# Side-chain swaps in a nanobody against shikimate kinase

How can a binder cover exposed hydrophobic side chains while also satisfying the charged groups beside them? That is the problem posed by this site on shikimate kinase from Flavobacteriales, a mostly helical surface where nonpolar residues lie among lysines and carboxylates.

Target sequence: MSNTHIIILGYMGCGKSTIAKKLTSVLGFSHVDLDKQIELSIKMSISDFFNINGEIEFRKIEKKILEKSLKSKTQTIISLGGGTPCYYDNMDFILKVSNNVFFINTSLDELTDRLFKEKDSRPLIKSFQSKDSLKEFVAKHLFERIVYYKRSNHTIKDENKSLEDLCNEIISKII

Starting nanobody (VHH) sequence: DVQLVESGGGLVQPGGSLRLSCAASESSSSGDIDAWYRQGPGEQRELVAVIMSDDWEFYADSVKGRFTISRDNAKNMVYLLMSNLRPEDTAVYYCNRDNYGPWGQGTQVTVSS

Computed backbone of the complex, before any changes:
Amino acid sequence: MSNTHIIILGYMGCGKSTIAKKLTSVLGFSHVDLDKQIELSIKMSISDFFNINGEIEFRKIEKKILEKSLKSKTQTIISLGGGTPCYYDNMDFILKVSNNVFFINTSLDELTDRLFKEKDSRPLIKSFQSKDSLKEFVAKHLFERIVYYKRSNHTIKDENKSLEDLCNEIISKII
Amino acid sequence: DVQLVESGGGLVQPGGSLRLSCAASESSSSGDIDAWYRQGPGEQRELVAVIMSDDWEFYADSVKGRFTISRDNAKNMVYLLMSNLRPEDTAVYYCNRDNYGPWGQGTQVTVSS
Repeated sequence: MSNTHIIILGYMGCGKSTIAKKLTSVLGFSHVDLDKQIELSIKMSISDFFNINGEIEFRKIEKKILEKSLKSKTQTIISLGGGTPCYYDNMDFILKVSNNVFFINTSLDELTDRLFKEKDSRPLIKSFQSKDSLKEFVAKHLFERIVYYKRSNHTIKDENKSLEDLCNEIISKII
Repeated sequence: DVQLVESGGGLVQPGGSLRLSCAASESSSSGDIDAWYRQGPGEQRELVAVIMSDDWEFYADSVKGRFTISRDNAKNMVYLLMSNLRPEDTAVYYCNRDNYGPWGQGTQVTVSS
């Protein structure tokens, strides 16, 4: 199998797009942010689509756009939404077409800190009033999702590493 | 794949204590999540306790305050300390890493007077 795409995935708040953009600048590949591609296709924000049409319809469109993005012939760095690997056979399809799938494994404390600062822009967590209640939700939600993320070809542990260090580690493992 | 083997089960009276052990073929690394599940007679397997990658713990409501999950990475061990045991805690107990991989044989806990 030709390994043309580099896939960056992980829980929300792990910095997938930031890492993907840095990789783009270092490697000279194109970057596709799957959530942005979905928004371009549906011509509205994901949040608005979710409120109007519901999660089931969102996940159908997400699957379609994912499959289209993965069939591109140009080697691309693709960052996924946090839920993308967890629905349908999406993780199976990703692993079928790429050997360069990277799980960015950010600590629970760091995820919680980042998400609390940006919670107003994230409908799923907007209502949490304290970092402690958010941490409990994140812990349980990540626990449900970790099985999908750990299927990745590589796990990159984000333990207070610089963006540079994370990207260098990823680059060293690309095949 | 990590291999996980449960032990420490047995027969105990109500109100008693047991410590279950889970021997792992590899120590828990940063990012690993370890858990205990149980399956009672005729029931589905249910989550009991979780220890997150940074040692943050959470528990099923039915065991909060009575059970404690822990791990010793130097010994490649995950533990479940069970206190104030009740007949409804009777089950086969299983450990699991990252909510992934095959289930082991488990260890039987029977709480009976």

Every structure and outcome here is predicted, and none rests on a binding measurement. Residues are numbered sequentially along each chain, not by an antibody scheme. Each variant is made from, and compared with, the working design, meaning the best one so far.

## V to I at position 50

The binder's V50, in CDR2, rests against the target's F143. What does a side chain one carbon larger do here?

The variant is expected to be a weaker binder, so V50 stays. I50 touches the target's K140 as well as F143, but the binder's L47 and F58 both lose F143, with F58 gaining the target's E136. The extra bulk probably displaces its neighbours from the ring.

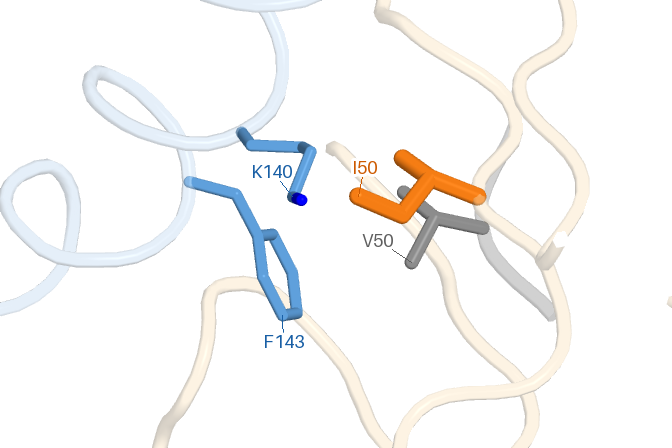
V to I at position 50, with the old side chain in gray, the new one in orange and the target's K140 and F143 in blue. Each close-up shows one of several predicted models, with close polar atoms joined by dashes; the description keeps to bonds found in a majority of the models.

## M to L at position 52 and Y to N at position 100

M52 in CDR2 lies against the target's L108, A139 and L142, while Y100 in CDR3 meets the target's V147. How does the design fare with both swapped?

A much weaker binder is expected, and neither swap is kept. The variant cannot be placed reliably on the target, so there are no contacts to interpret, and either swap could be responsible.

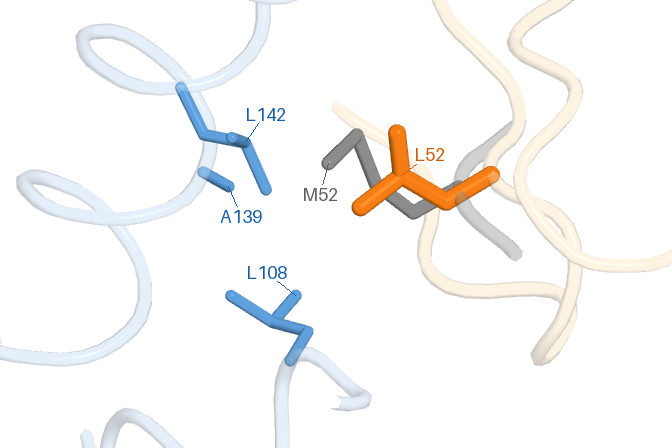
M to L at position 52, with the target's L108, A139 and L142.

## F to R at position 58

The ring of F58, in CDR2, contacts the target's A139, K140 and F143. What follows when a long, positively charged side chain takes its place?

This variant is expected to bind far more weakly and is set aside. R58 keeps those contacts and forms a salt bridge with the target's E136, but the nanobody shifts. It gains hydrogen bonds to the target's K150, while its I33 and A35 leave F143 and its M52 leaves A139. The new polar contacts apparently cannot repay the disturbed hydrophobic packing.

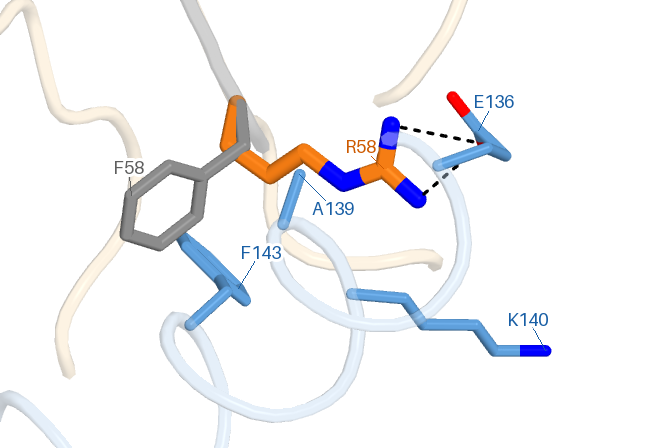
F to R at position 58, with the old binder overlaid on the new pose beside the target's E136, A139, K140 and F143.

## F to V at position 58

Suppose the same F58, touching the target's A139, K140 and F143, becomes a small hydrophobic residue instead. What then?

The expectation is a weaker binder, and the swap is dropped. V58 reaches only K140. Although the binder's S30 gains a hydrogen bond to the target's K157, and its K64 a salt bridge to the target's E136, valine probably covers too little surface to replace an aromatic ring.

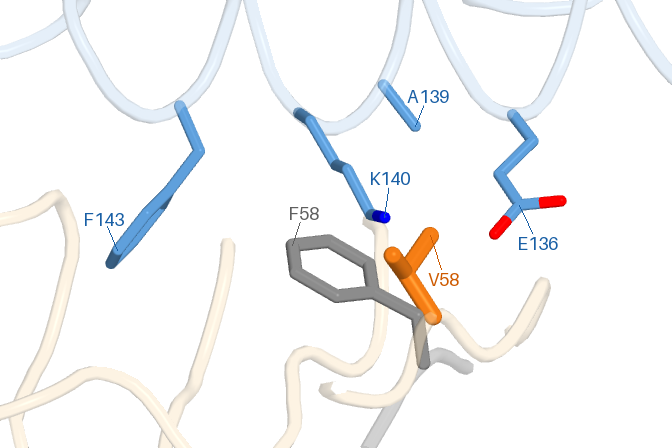
F to V at position 58, with the target's E136, A139, K140 and F143.

## N to M at position 99

N99 in CDR3 sits against the target's F143. How does a longer, nonpolar side chain compare with this small amide?

With methionine, the nanobody is expected to be a much weaker binder, so N99 remains. No dependable binding arrangement emerges. The space may suit only a compact polar residue, but there are no contacts to confirm this.

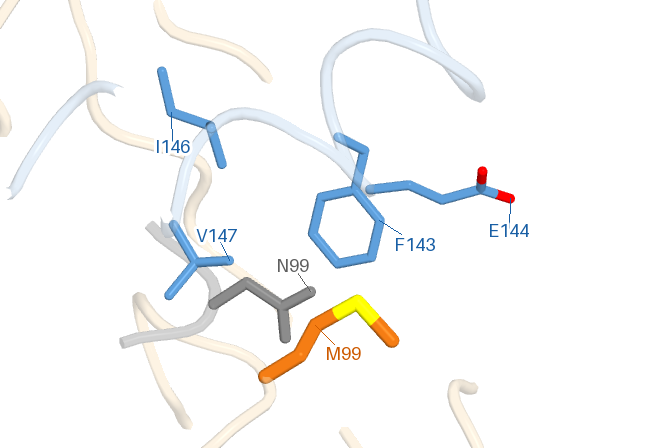
N to M at position 99, overlaid on the earlier design's pose beside the target's F143, E144, I146 and V147.

## W to D at position 56 and N to F at position 99

W56 in CDR2 spans the target's L108, K135, E136 and A139, and N99 in CDR3 touches the target's F143. What happens when one loop gives up a ring and the other acquires one?

Far weaker binding is expected, and both swaps are discarded. The modelled placement is too uncertain to read. Losing tryptophan's broad surface and crowding position 99 are both plausible causes, which this variant cannot separate.

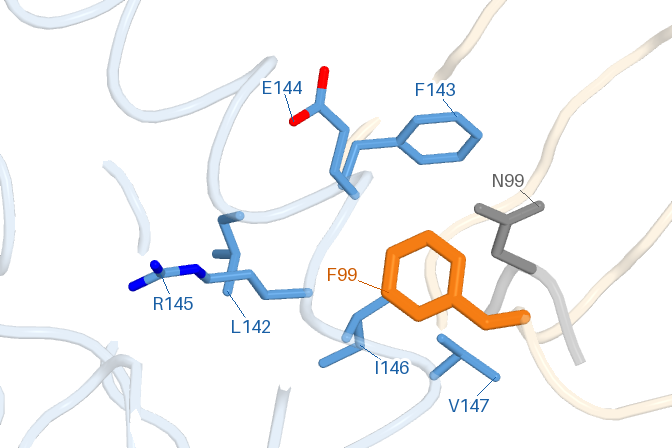
N to F at position 99, overlaid on the earlier design's pose beside the target's residues L142 through V147.

## D to L at position 32 and S to L at position 53

D32 in CDR1 forms a salt bridge with the target's K150, whereas S53 in CDR2 only grazes the target's L108. What comes of putting leucine at both?

The result is expected to be a much weaker binder, leaving the working design unchanged. L32 merely brushes the target's N105 and K157, and L53 its N105, T106 and S107. Trading a charge pair for poorly buried hydrophobic groups is a likely cost, though neither swap is tested alone.

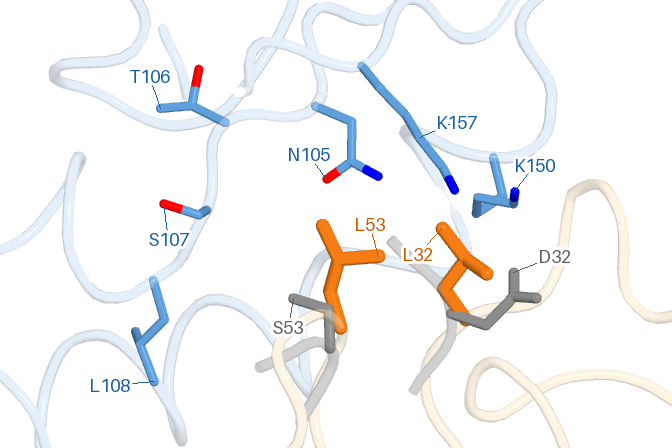
D to L at position 32 and S to L at position 53, with the target's N105, T106, S107, L108, K150 and K157.

## G to D at position 31 and Y to A at position 100

G31 in CDR1 makes a backbone hydrogen bond to the target's N105, and Y100 in CDR3 leans on the target's V147. What is the effect of adding a carboxylate at one and trimming the other?

This variant is expected to be a stronger binder and becomes the working design, with both swaps. D31 makes a salt bridge and a backbone hydrogen bond with the target's K150, while A100 hardly reaches V147. The binder's K64 also pairs with the target's E136, and its N99 hydrogen-bonds to the backbone of the target's F143. Fuller engagement of K150 may help, as may extra room in CDR3, but the credit cannot be divided.

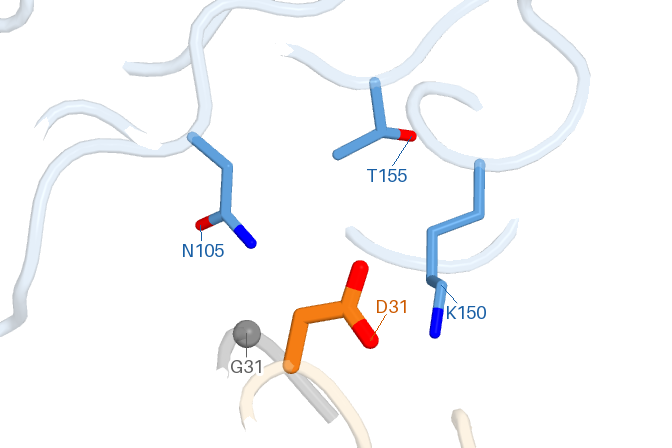
G to D at position 31, with the target's N105, K150 and T155.

## F to W at position 58

F58 in CDR2 still lies against the target's A139, K140 and F143. How does a larger aromatic ring do there?

A stronger binder is expected, and W58 joins the working design. It gives up A139 and F143, lies along the target's E136 and K140, and hydrogen-bonds to the E136 backbone. The binder's L47 gains K140, and its D98 gains the target's I146 and a backbone-to-backbone hydrogen bond with V147, although its N99 loses the bond to F143. Tryptophan probably suits this spot by combining a broad face with a hydrogen-bond donor.

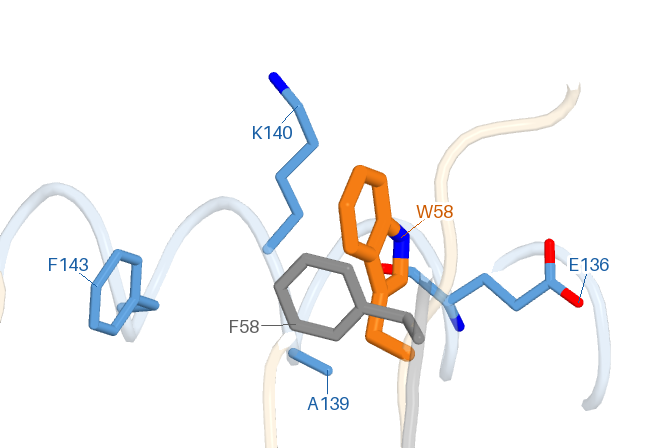
F to W at position 58, with the target's E136, A139, K140 and F143.

## W to I at position 58 and N to G at position 99

W58 in CDR2 engages the target's E136 and K140. N99 in CDR3 touches the target's F143 and now hydrogen-bonds to the backbone of its E144. What if both become smaller?

The pair is expected to yield a far weaker binder and is not kept. I58 touches the target's A139 and K140 without a hydrogen bond, and G99 only skims its V147. The binder's Y37, L47 and W56 lose the target's F143, K140 and A139 respectively, though its D54 gains L108. Either swap could be loosening the interface.

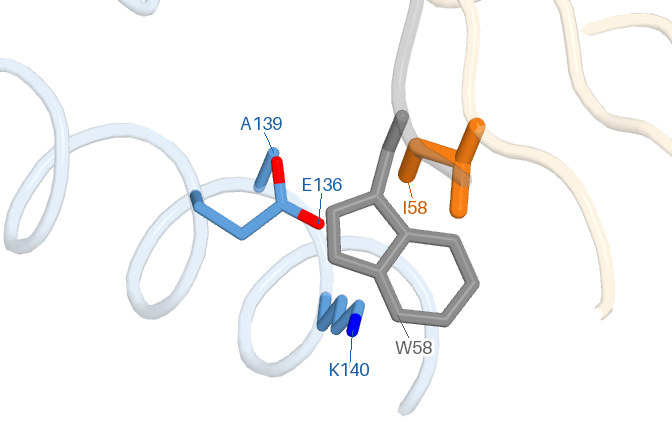
W to I at position 58, with the target's E136, A139 and K140.

## N to G at position 99

Here W58 stays, and only the binder's N99, which contacts the target's F143 and E144, changes. What does glycine do alone?

It is expected to make a much weaker binder by itself, so N99 is retained. G99 scarcely meets the target's F143 and V147, and the E144 hydrogen bond is gone. The binder's I33 and D98 also lose the target's I146, and its L47 loses K140. Taken with the methionine variant, this suggests that asparagine's size and polarity fit the position closely.

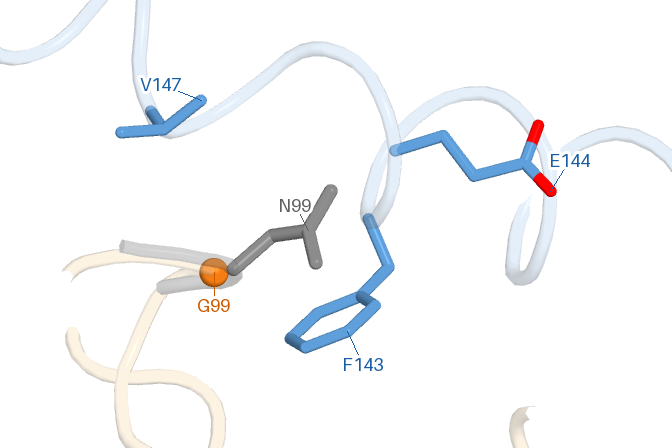
N to G at position 99, with the target's F143, E144 and V147.

## D to N at position 98

D98 in CDR3 touches the target's I146, shares a backbone hydrogen bond with its V147, and both rests on and forms a salt bridge with its K150. How does the matching neutral amide compare?

Binding is expected to be about the same, and D98 stays. N98 retains only the packing against K150, and the binder's D31 loses its backbone bond to that lysine. These losses do not explain the even outcome, though the binder's D31 and D32 may supply enough negative charge.

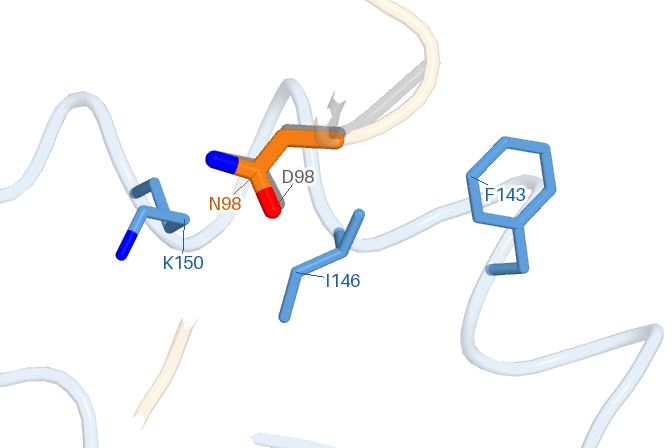
D to N at position 98, with the target's F143, I146 and K150.

## D to E at position 31

D31 in CDR1 holds the target's K150 through a salt bridge and a backbone hydrogen bond. What does lengthening the acid do?

An about equally strong binder is expected, so the working design stands. E31 keeps the backbone bond, loses the salt bridge and rests on the target's T155. The new contact may offset the loss, or the salt bridge may contribute little.

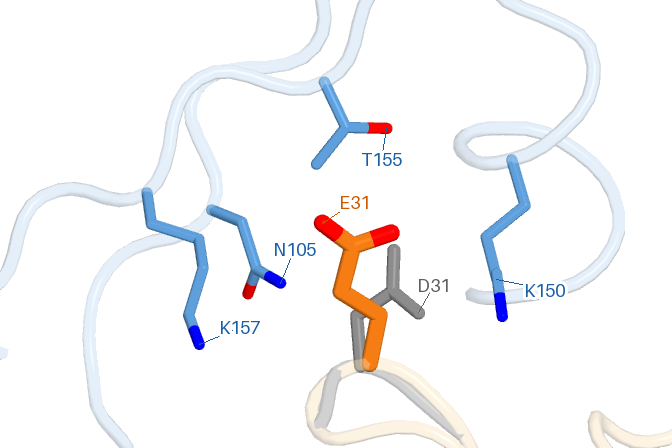
D to E at position 31, with the target's N105, K150, T155 and K157.

## A to Q at position 35

The methyl group of A35, in CDR1, meets the target's F143. How does a longer, polar side chain fare?

The variant is expected to be a much weaker binder and is dropped. Q35 still touches F143, but the binder's Y37 loses that ring, its L47 loses the target's K140, and its W58 loses the hydrogen bond to the target's E136. Glutamine probably crowds a closely packed region.

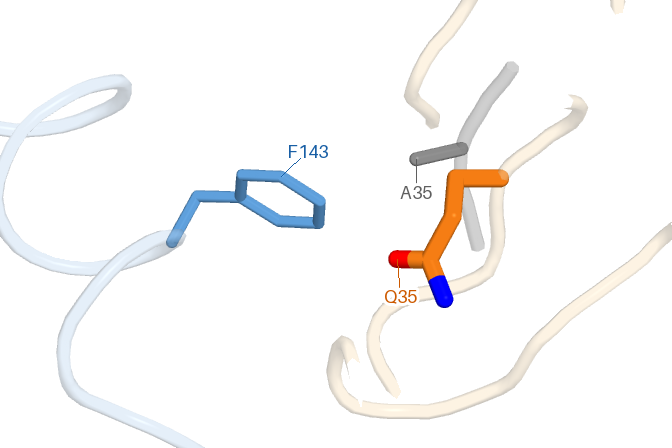
A to Q at position 35, with the target's F143.

## D to Q at position 31

The binder's D31 engages the target's K150 through both its charge and a backbone hydrogen bond. What happens with an uncharged amide there?

No real change in binding strength is expected, and D31 is kept. Q31 preserves the backbone bond and touches the target's T155, while the binder's D98 loses the target's I146. Since D, E and Q fare alike, their shared backbone bond may matter more than charge.

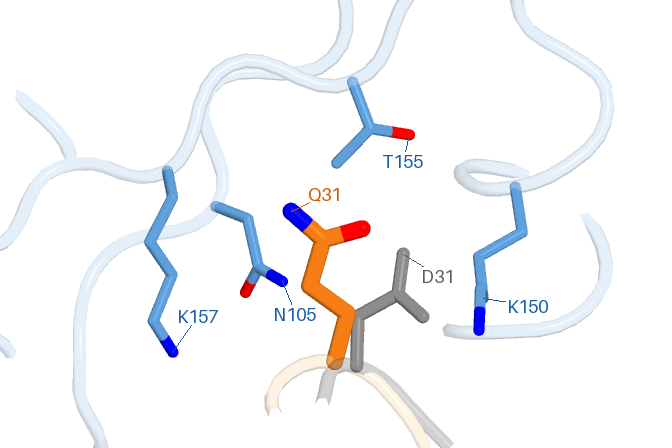
D to Q at position 31, with the target's N105, K150, T155 and K157.

## The resulting design

The best design carries G to D at position 31, F to W at position 58 and Y to A at position 100. It is expected to be a far stronger binder than the starting nanobody, and its interface is modelled with confidence.

Final sequence: DVQLVESGGGLVQPGGSLRLSCAASESSSSDDIDAWYRQGPGEQRELVAVIMSDDWEWYADSVKGRFTISRDNAKNMVYLLMSNLRPEDTAVYYCNRDNAGPWGQGTQVTVSS

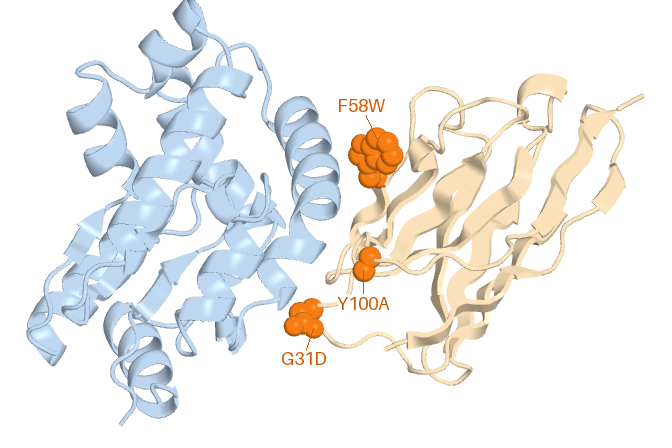
The final complex, with the target in pale blue, the binder in pale orange and the side chains that differ from the start as orange spheres.

## What this target wants from a binder

The predictions favor a close fit around the target's F143, supplied by the binder's I33, A35, Y37, L47, V50 and N99. Small nonpolar residues are preferred at 35 and 50. At 99, asparagine, which can also bond to the target's backbone, does best among the residues tried.

Along the target's E136 and K140, they favor an aromatic residue at binder position 58, especially tryptophan. The binder's M52 and W56 cover the target's L108 and A139, though neither is swapped alone.

Around the target's K150, they favor polar partners at binder positions 31, 32 and 98. Charge appears dispensable at 31 or 98 individually, while the case for D32, like that for A100, rests on a paired swap.

The predictions argue against extra bulk at 35 or 50, methionine or glycine at 99, and arginine or valine at 58. A new contact seems to be worth little if it disturbs the packing of its neighbours.